User: The target is glutamine--fructose-6-phosphate aminotransferase (GlmS) from Sulfurisphaera tokodaii, possibly a single domain of it, and the binder is an antibody Fv.

Target sequence: VIEEIKNAERVIVIGAGTSYHAGLYFSIELNRLGINSLPVIASEYYNVRSKKGDLVFAISQSGETIDVLQGIRMMRNSGAKIISLTNVIESAIARESDYKIYMRAGPEIGVAATKTFTTQLASILFILSVLKKENLKKMEK

Starting antibody: VH: QLQLQESGPGLVKPSETLTLTCTVSGGSISSYTYYWVWIRQPPGKGLEWIGHIYYKGRTNYNPSLKSRVTVSVDTSKNQFSLKLNSVAATDTALYYCARTDYNESGVAFDIWGQGTLVTVSS VL: QSALTQPASVSGSPGQSITISCTGTSSDVGNYNFVSWYQQHPGKAPELMIYKVSNRPSGVSDRFSGSKSGNTASLTISGLQAEDEADYYCSSMAGSWTYVFGGGTKLTVL

Co-folded model of the target and the binder:
Amino acid sequence: VIEEIKNAERVIVIGAGTSYHAGLYFSIELNRLGINSLPVIASEYYNVRSKKGDLVFAISQSGETIDVLQGIRMMRNSGAKIISLTNVIESAIARESDYKIYMRAGPEIGVAATKTFTTQLASILFILSVLKKENLKKMEK
Amino acid sequence: QLQLQESGPGLVKPSETLTLTCTVSGGSISSYTYYWVWIRQPPGKGLEWIGHIYYKGRTNYNPSLKSRVTVSVDTSKNQFSLKLNSVAATDTALYYCARTDYNESGVAFDIWGQGTLVTVSS
Amino acid sequence: QSALTQPASVSGSPGQSITISCTGTSSDVGNYNFVSWYQQHPGKAPELMIYKVSNRPSGVSDRFSGSKSGNTASLTISGLQAEDEADYYCSSMAGSWTYVFGGGTKLTVL
Repeated sequence: VIEEIKNAERVIVIGAGTSYHAGLYFSIELNRLGINSLPVIASEYYNVRSKKGDLVFAISQSGETIDVLQGIRMMRNSGAKIISLTNVIESAIARESDYKIYMRAGPEIGVAATKTFTTQLASILFILSVLKKENLKKMEK
Repeated sequence: QLQLQESGPGLVKPSETLTLTCTVSGGSISSYTYYWVWIRQPPGKGLEWIGHIYYKGRTNYNPSLKSRVTVSVDTSKNQFSLKLNSVAATDTALYYCARTDYNESGVAFDIWGQGTLVTVSS
Repeated sequence: QSALTQPASVSGSPGQSITISCTGTSSDVGNYNFVSWYQQHPGKAPELMIYKVSNRPSGVSDRFSGSKSGNTASLTISGLQAEDEADYYCSSMAGSWTYVFGGGTKLTVL
């Protein structure tokens, strides 16, 4: 996954609602690292022209967000590779992704939206720290 | 508190165009997550999805109706509309507008209008 | 091609549990976790009872539950009551941005 991000011509980050905001943060930080990145509101995926060499980073806690699913289908058909960040094994988005990252939080109960966003950010921060060549050795337990 | 209300003619002649409008009140039609939906039900029969629209104009339609259907949105009036061309007797139905959130909550058709009966007759 | 199959009618006595089936294909019910169930009383608009296969909206009794296995979704009503007598429809996402309903099931409380 880290090598795919580093080698992509462009990283398209797609999400809906709070996942879009987590993805916006990720895209900003990728650009600061010199990795070309474009954040996309899932409901507007149809405005994005993708191509071979693009990597799509799809953020969906449930793995069932319909505009994200339709967006990755369109972009994959145009030659892009798909990485998913989700919390549900065997969700539609996970099954249709080339690479899968699962969030480590358990099932969310109650006011889960706040916990879900925090878990998404934690996963993104971990990926960013590995890209900055930090913390991977510390995380190996 | 969000409410949907259909409006339009109750009688339309065969081969003419049916036009219905749905007014959204108690909330905004402009949403990054909601889609605005038309569904119909012929008398004594089941439900048929017609199509939906995202407030910036993207639509998808039931393939069986696609050649005759146009759905549009007017965000300044907080309304969306259905046009069905070349109507026939089989288009007589109760027409509903509805809302769905495909993306965040995943609720499908959580709010419905009351429905408006459209009869196609000479 | 993607019409969802429901039994035309089911019946049960008060207090019993009944199950209504909704059979689709691997391209709809089997491919999406986006099955919903609607209750419709005569002269009324449909009301959402179950979404995303098994979730209940606020205000819907926990006597209503949903599940799916393979290409078949199920609505189960426990503790059957007279007011449960209605028409029930399932729906699913299908194909590329299509939506389908089942044919409907008339529930009769004996």

Where is the site?

Expert: It includes target loop residues A16, S43, E44, Q61, S62, E64 and T65, with S19, Y45, I66, D67, Q70 and R95 on helices. Numbering is sequential along each chain and follows no antibody scheme. Every structure and outcome discussed here is computed, not measured.

User: What does heavy-chain N103->L do?

Expert: N103 lies in CDR-H3, and its contacts are unknown because the starting antibody cannot be placed reliably on the target. The predicted effect is negative. The leucine mutant has no dependable pose either, so contacts offer no explanation.

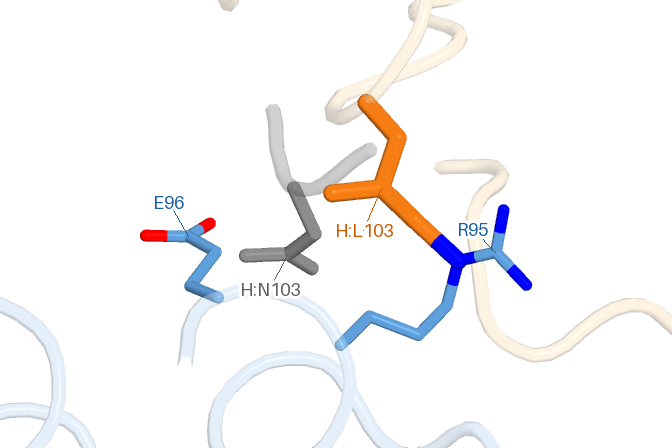
Heavy-chain N103->L is shown near target R95 and E96, with the old binder laid onto the new pose, the old side chain gray, the new one orange and target residues blue. Throughout, dashed lines are the polar contacts of just the one model drawn; only those that persist from model to model count as bonds in the text.

User: And heavy-chain N103->E?

Expert: Against the same asparagine, with its unknown partners, glutamate is predicted to diminish binding. The antibody's placement remains uncertain.

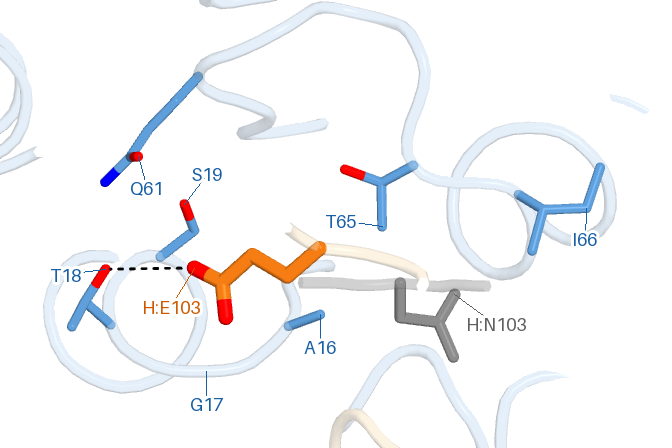
Heavy-chain N103->E appears with target A16, G17, T18, S19, Q61, T65 and I66.

User: What about heavy-chain N103->Y?

Expert: Exchanging that asparagine for an aromatic ring has a negative predicted effect. No trustworthy pose emerges, and the starting antibody remains the best design so far.

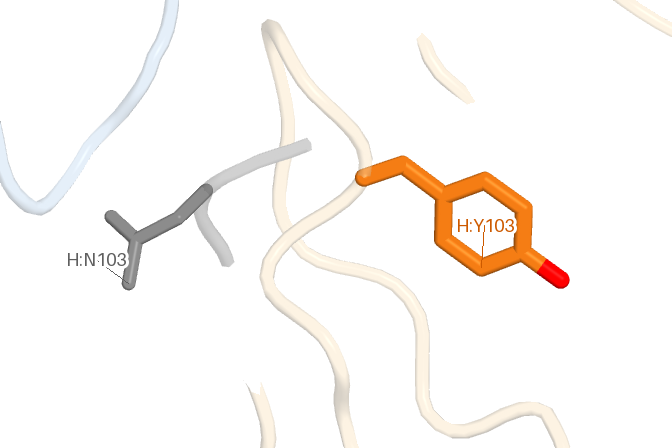
Heavy-chain N103->Y is shown with the old binder overlaid on the new pose and no target residue close enough to draw.

User: And heavy-chain N103->G?

Expert: This removes the asparagine side chain altogether. It is predicted to boost binding, and the mutant becomes the best design so far. The antibody now adopts a defined pose, in which G103 only grazes target A16 and T65. Since leucine, glutamate and tyrosine all fare worse than asparagine, the loop probably needs room or backbone flexibility here.

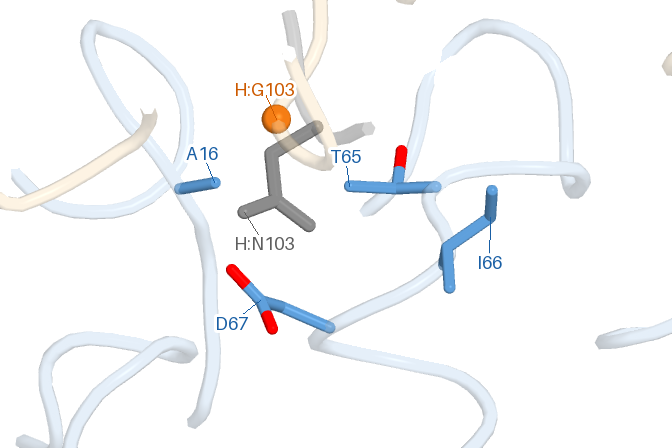
Heavy-chain N103->G appears with target A16, T65, I66 and D67.

User: With that glycine kept, what does heavy-chain E104->M do?

Expert: E104, next along CDR-H3, hydrogen-bonds to target S19 and T65 and to the backbone of target Q61. The predicted effect is strongly negative. The pose becomes unreliable, plausibly because methionine cannot replace a carboxylate among these polar groups.

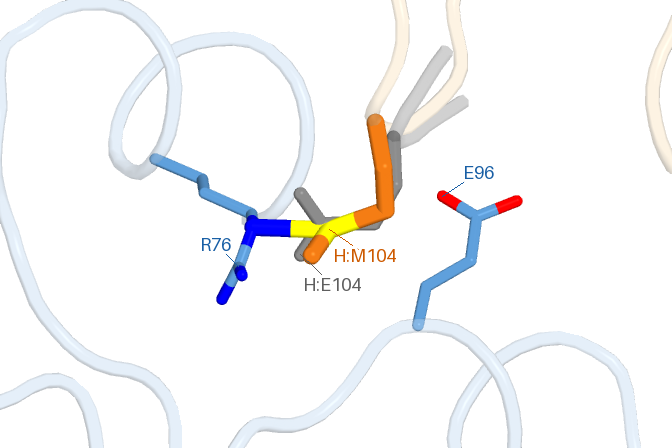
Heavy-chain E104->M is shown near target R76 and E96, with the old binder overlaid on the new pose.

User: How about heavy-chain E104->Q?

Expert: Here an amide replaces the carboxylate that bonds to target S19, T65 and Q61. This is predicted to diminish binding sharply, and no clear pose survives. Glutamine has nearly the same shape as glutamate, which suggests that the pocket wants the negative charge or two accepting oxygens. E104 stays.

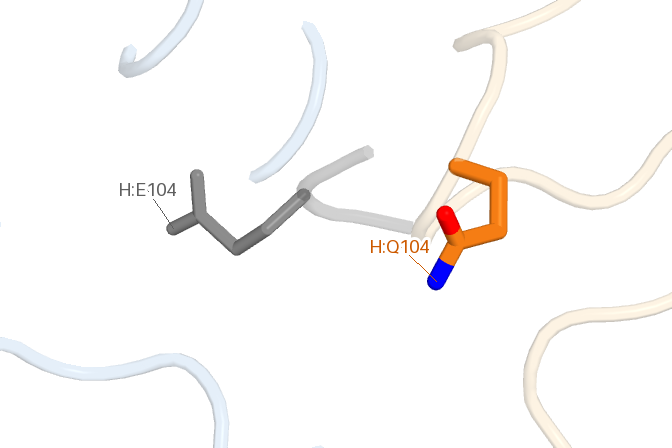
Heavy-chain E104->Q is shown with the old binder overlaid on the new pose and no target residue within drawing range.

User: What happens with light-chain N31->W + W97->H?

Expert: N31 in CDR-L1 hydrogen-bonds through its backbone to target R95, while W97 in CDR-L3 hydrogen-bonds to target Y45 and rests against I66 and Q70. Predicted binding is essentially unchanged, so neither substitution is kept. W31 retains the backbone bond, lies against target R95 and E96, and hydrogen-bonds to E96. H97 touches target Y45 and Q70 and bonds to D67. Gains and losses may cancel, but the pair does not reveal their separate effects.

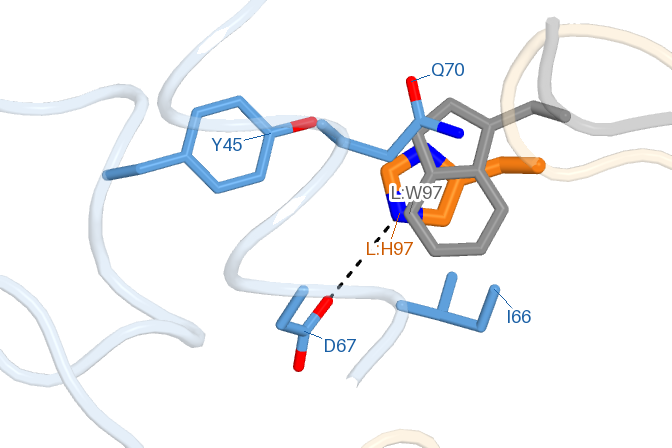
Light-chain W97->H appears with target Y45, I66, D67 and Q70.

User: And light-chain W97->V alone?

Expert: This replaces the tryptophan that reaches target Y45, I66 and Q70. The predicted effect is neutral, and W97 stays. Valine touches only target Q70, but other contacts shift. Heavy-chain R58 and N60 gain hydrogen bonds to target Y45 and Q70 respectively, and light-chain N31 settles against target R95. Meanwhile, light-chain Y32 loses contact with target L69, and light-chain N33 loses a hydrogen bond to target E64. This rearrangement may make up for the missing ring.

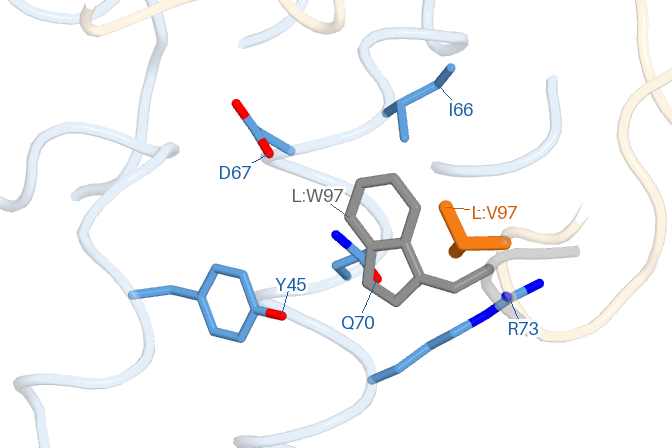
Light-chain W97->V appears with target Y45, I66, D67, Q70 and R73.

User: What does heavy-chain K56->Y do?

Expert: K56 in CDR-H2 lies against target E44 and forms a salt bridge with it. Tyrosine is predicted to diminish binding greatly, so lysine stays. The mutant cannot be placed with confidence, probably because a bulky neutral ring cannot supply that charge pairing.

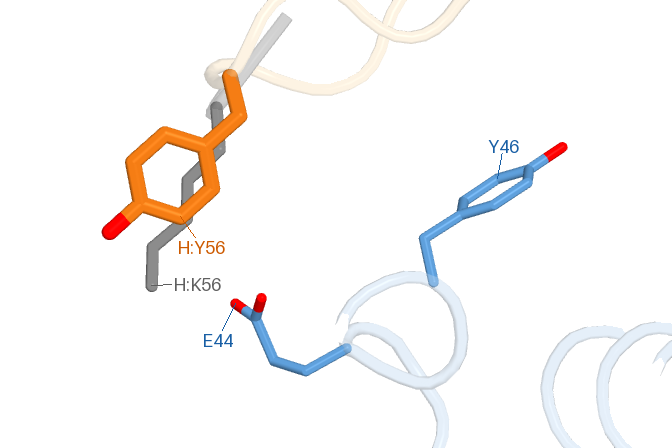
Heavy-chain K56->Y appears with target E44 and Y46.

User: What about light-chain F34->L + W97->Y?

Expert: F34 in CDR-L1 touches target I66, and W97 still meets target Y45, I66 and Q70. The predicted effect is positive, making this the best design so far. L34 contacts both target E64 and I66. Y97 sits against target Y45, I66 and Q70 and hydrogen-bonds to D67, while light-chain N31 gains a hydrogen bond to target R95. Tyrosine may combine tryptophan's coverage with histidine's polar link, and leucine may fit its space better, but neither substitution can be credited alone.

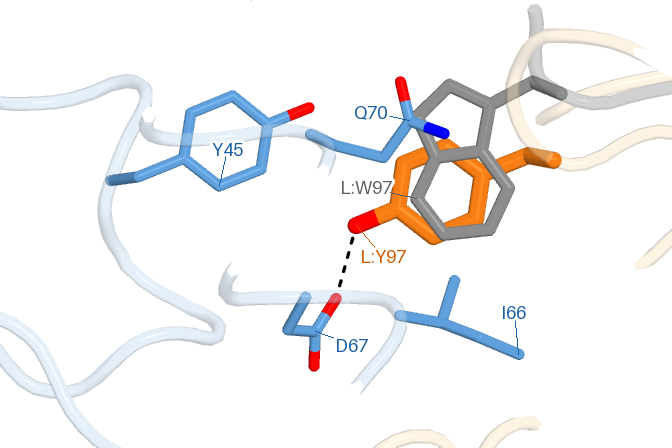
Light-chain W97->Y appears with target Y45, I66, D67 and Q70.

User: On this new background, what does heavy-chain E104->M do?

Expert: E104 still bonds to target S19, T65 and the Q61 backbone, and it also nestles against target S19 and S60. The predicted effect is again strongly negative, so glutamate is retained. The defined pose disappears, suggesting that the altered light chain cannot compensate for losing this polar anchor.

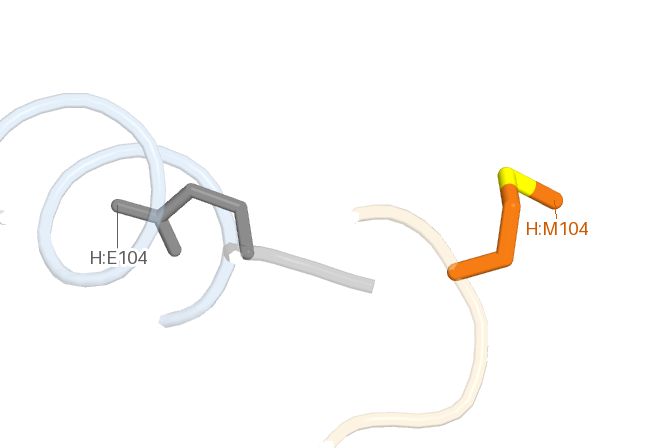
Heavy-chain E104->M is shown with the old binder overlaid on the new pose and no target residue near enough to include.

User: And light-chain L34->F + Y97->F?

Expert: L34 touches target E64 and I66, while Y97 covers target Y45, I66 and Q70 and bonds to D67. The pair is predicted to diminish binding severely and is dropped. There is no reliable pose to inspect. Losing the hydroxyl that bonds to target D67 may contribute, yet light-chain F34 is tolerated alongside tryptophan or valine at 97, and neither makes that bond. The trouble may lie in this particular combination.

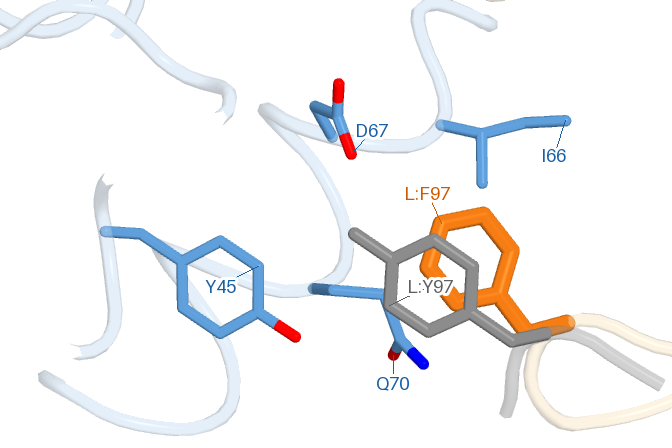
Light-chain Y97->F appears with target Y45, I66, D67 and Q70.

User: What does light-chain M93->Y do?

Expert: M93 in CDR-L3 rests on target I66. Tyrosine is predicted to boost binding, and this mutant becomes the best design so far. Y93 keeps that contact and adds a hydrogen bond to target Q70, while light-chain S96 loses its own bond to Q70. Because one bond replaces another, the benefit may come from a single, more rigid side chain serving both a hydrophobic and a polar partner.

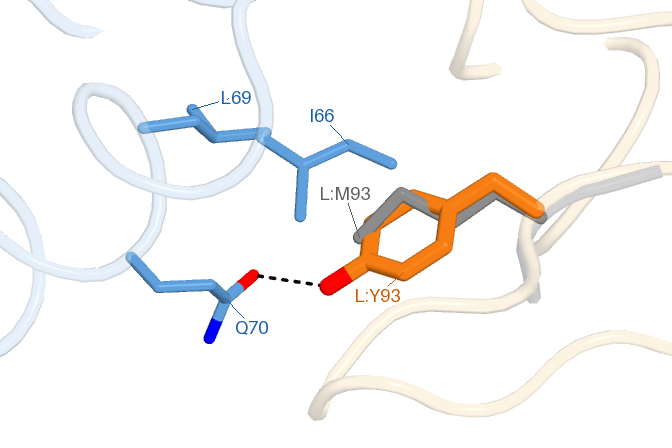
Light-chain M93->Y appears with target I66, L69 and Q70.

User: And heavy-chain Y102->Q?

Expert: Y102 in CDR-H3 leans on target I66 and forms backbone-to-backbone hydrogen bonds with I66 and D67. Predicted binding stays about level, so tyrosine is kept. Q102 still touches target I66 and keeps the backbone bond to D67, though not the one to I66. Heavy-chain E104 loses its bond to target T65, and light-chain Y99 loses contact with target I66. The contacts do not explain why these losses cost so little, but the ring itself seems dispensable.

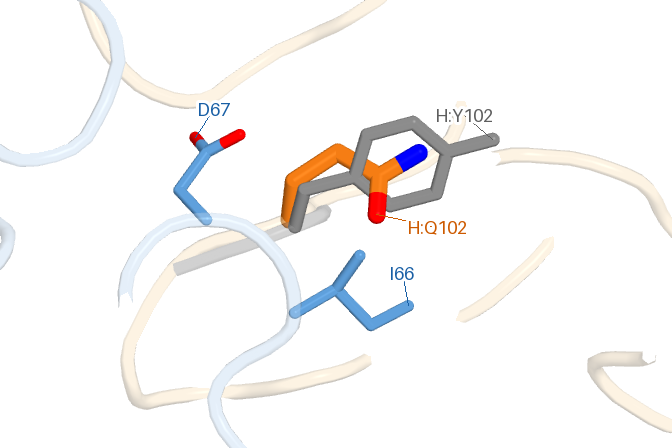
Heavy-chain Y102->Q appears with target I66 and D67.

User: Which design ranks highest overall?

Expert: It is the one carrying heavy-chain N103->G and light-chain F34->L + M93->Y + W97->Y. Its predicted binding is far better than the starting antibody's, although confidence in the modelled interface is only moderate.

Its sequence: VH: QLQLQESGPGLVKPSETLTLTCTVSGGSISSYTYYWVWIRQPPGKGLEWIGHIYYKGRTNYNPSLKSRVTVSVDTSKNQFSLKLNSVAATDTALYYCARTDYGESGVAFDIWGQGTLVTVSS VL: QSALTQPASVSGSPGQSITISCTGTSSDVGNYNLVSWYQQHPGKAPELMIYKVSNRPSGVSDRFSGSKSGNTASLTISGLQAEDEADYYCSSYAGSYTYVFGGGTKLTVL

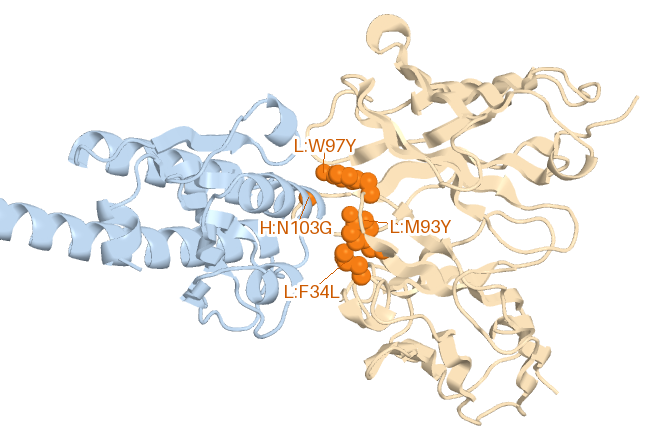
The whole final complex is shown with the target pale blue, the binder pale orange and the side chains that differ from the start as orange spheres.

User: What does this target want from a binder?

Expert: The predictions favor two charged anchors. One is glutamate at heavy-chain 104, hydrogen-bonding to target S19, T65 and the backbone of Q61 and S62. The other is lysine at heavy-chain 56, paired with target E44, which heavy-chain Y54 also engages. Beside the glutamate, they favor glycine at heavy-chain 103.

They also favor hydrophobic cover around target I66, with hydroxyls reaching its polar neighbors. Light-chain L34, Y93, Y97 and Y99 supply the cover, with Y93 bonding to target Q70 and Y97 to target D67. Heavy-chain 102 adds backbone hydrogen bonding and accepts tyrosine or glutamine.

They disfavor larger side chains at heavy-chain 103, neutral replacements for either charged anchor, and phenylalanine at light-chain 34 and 97 together.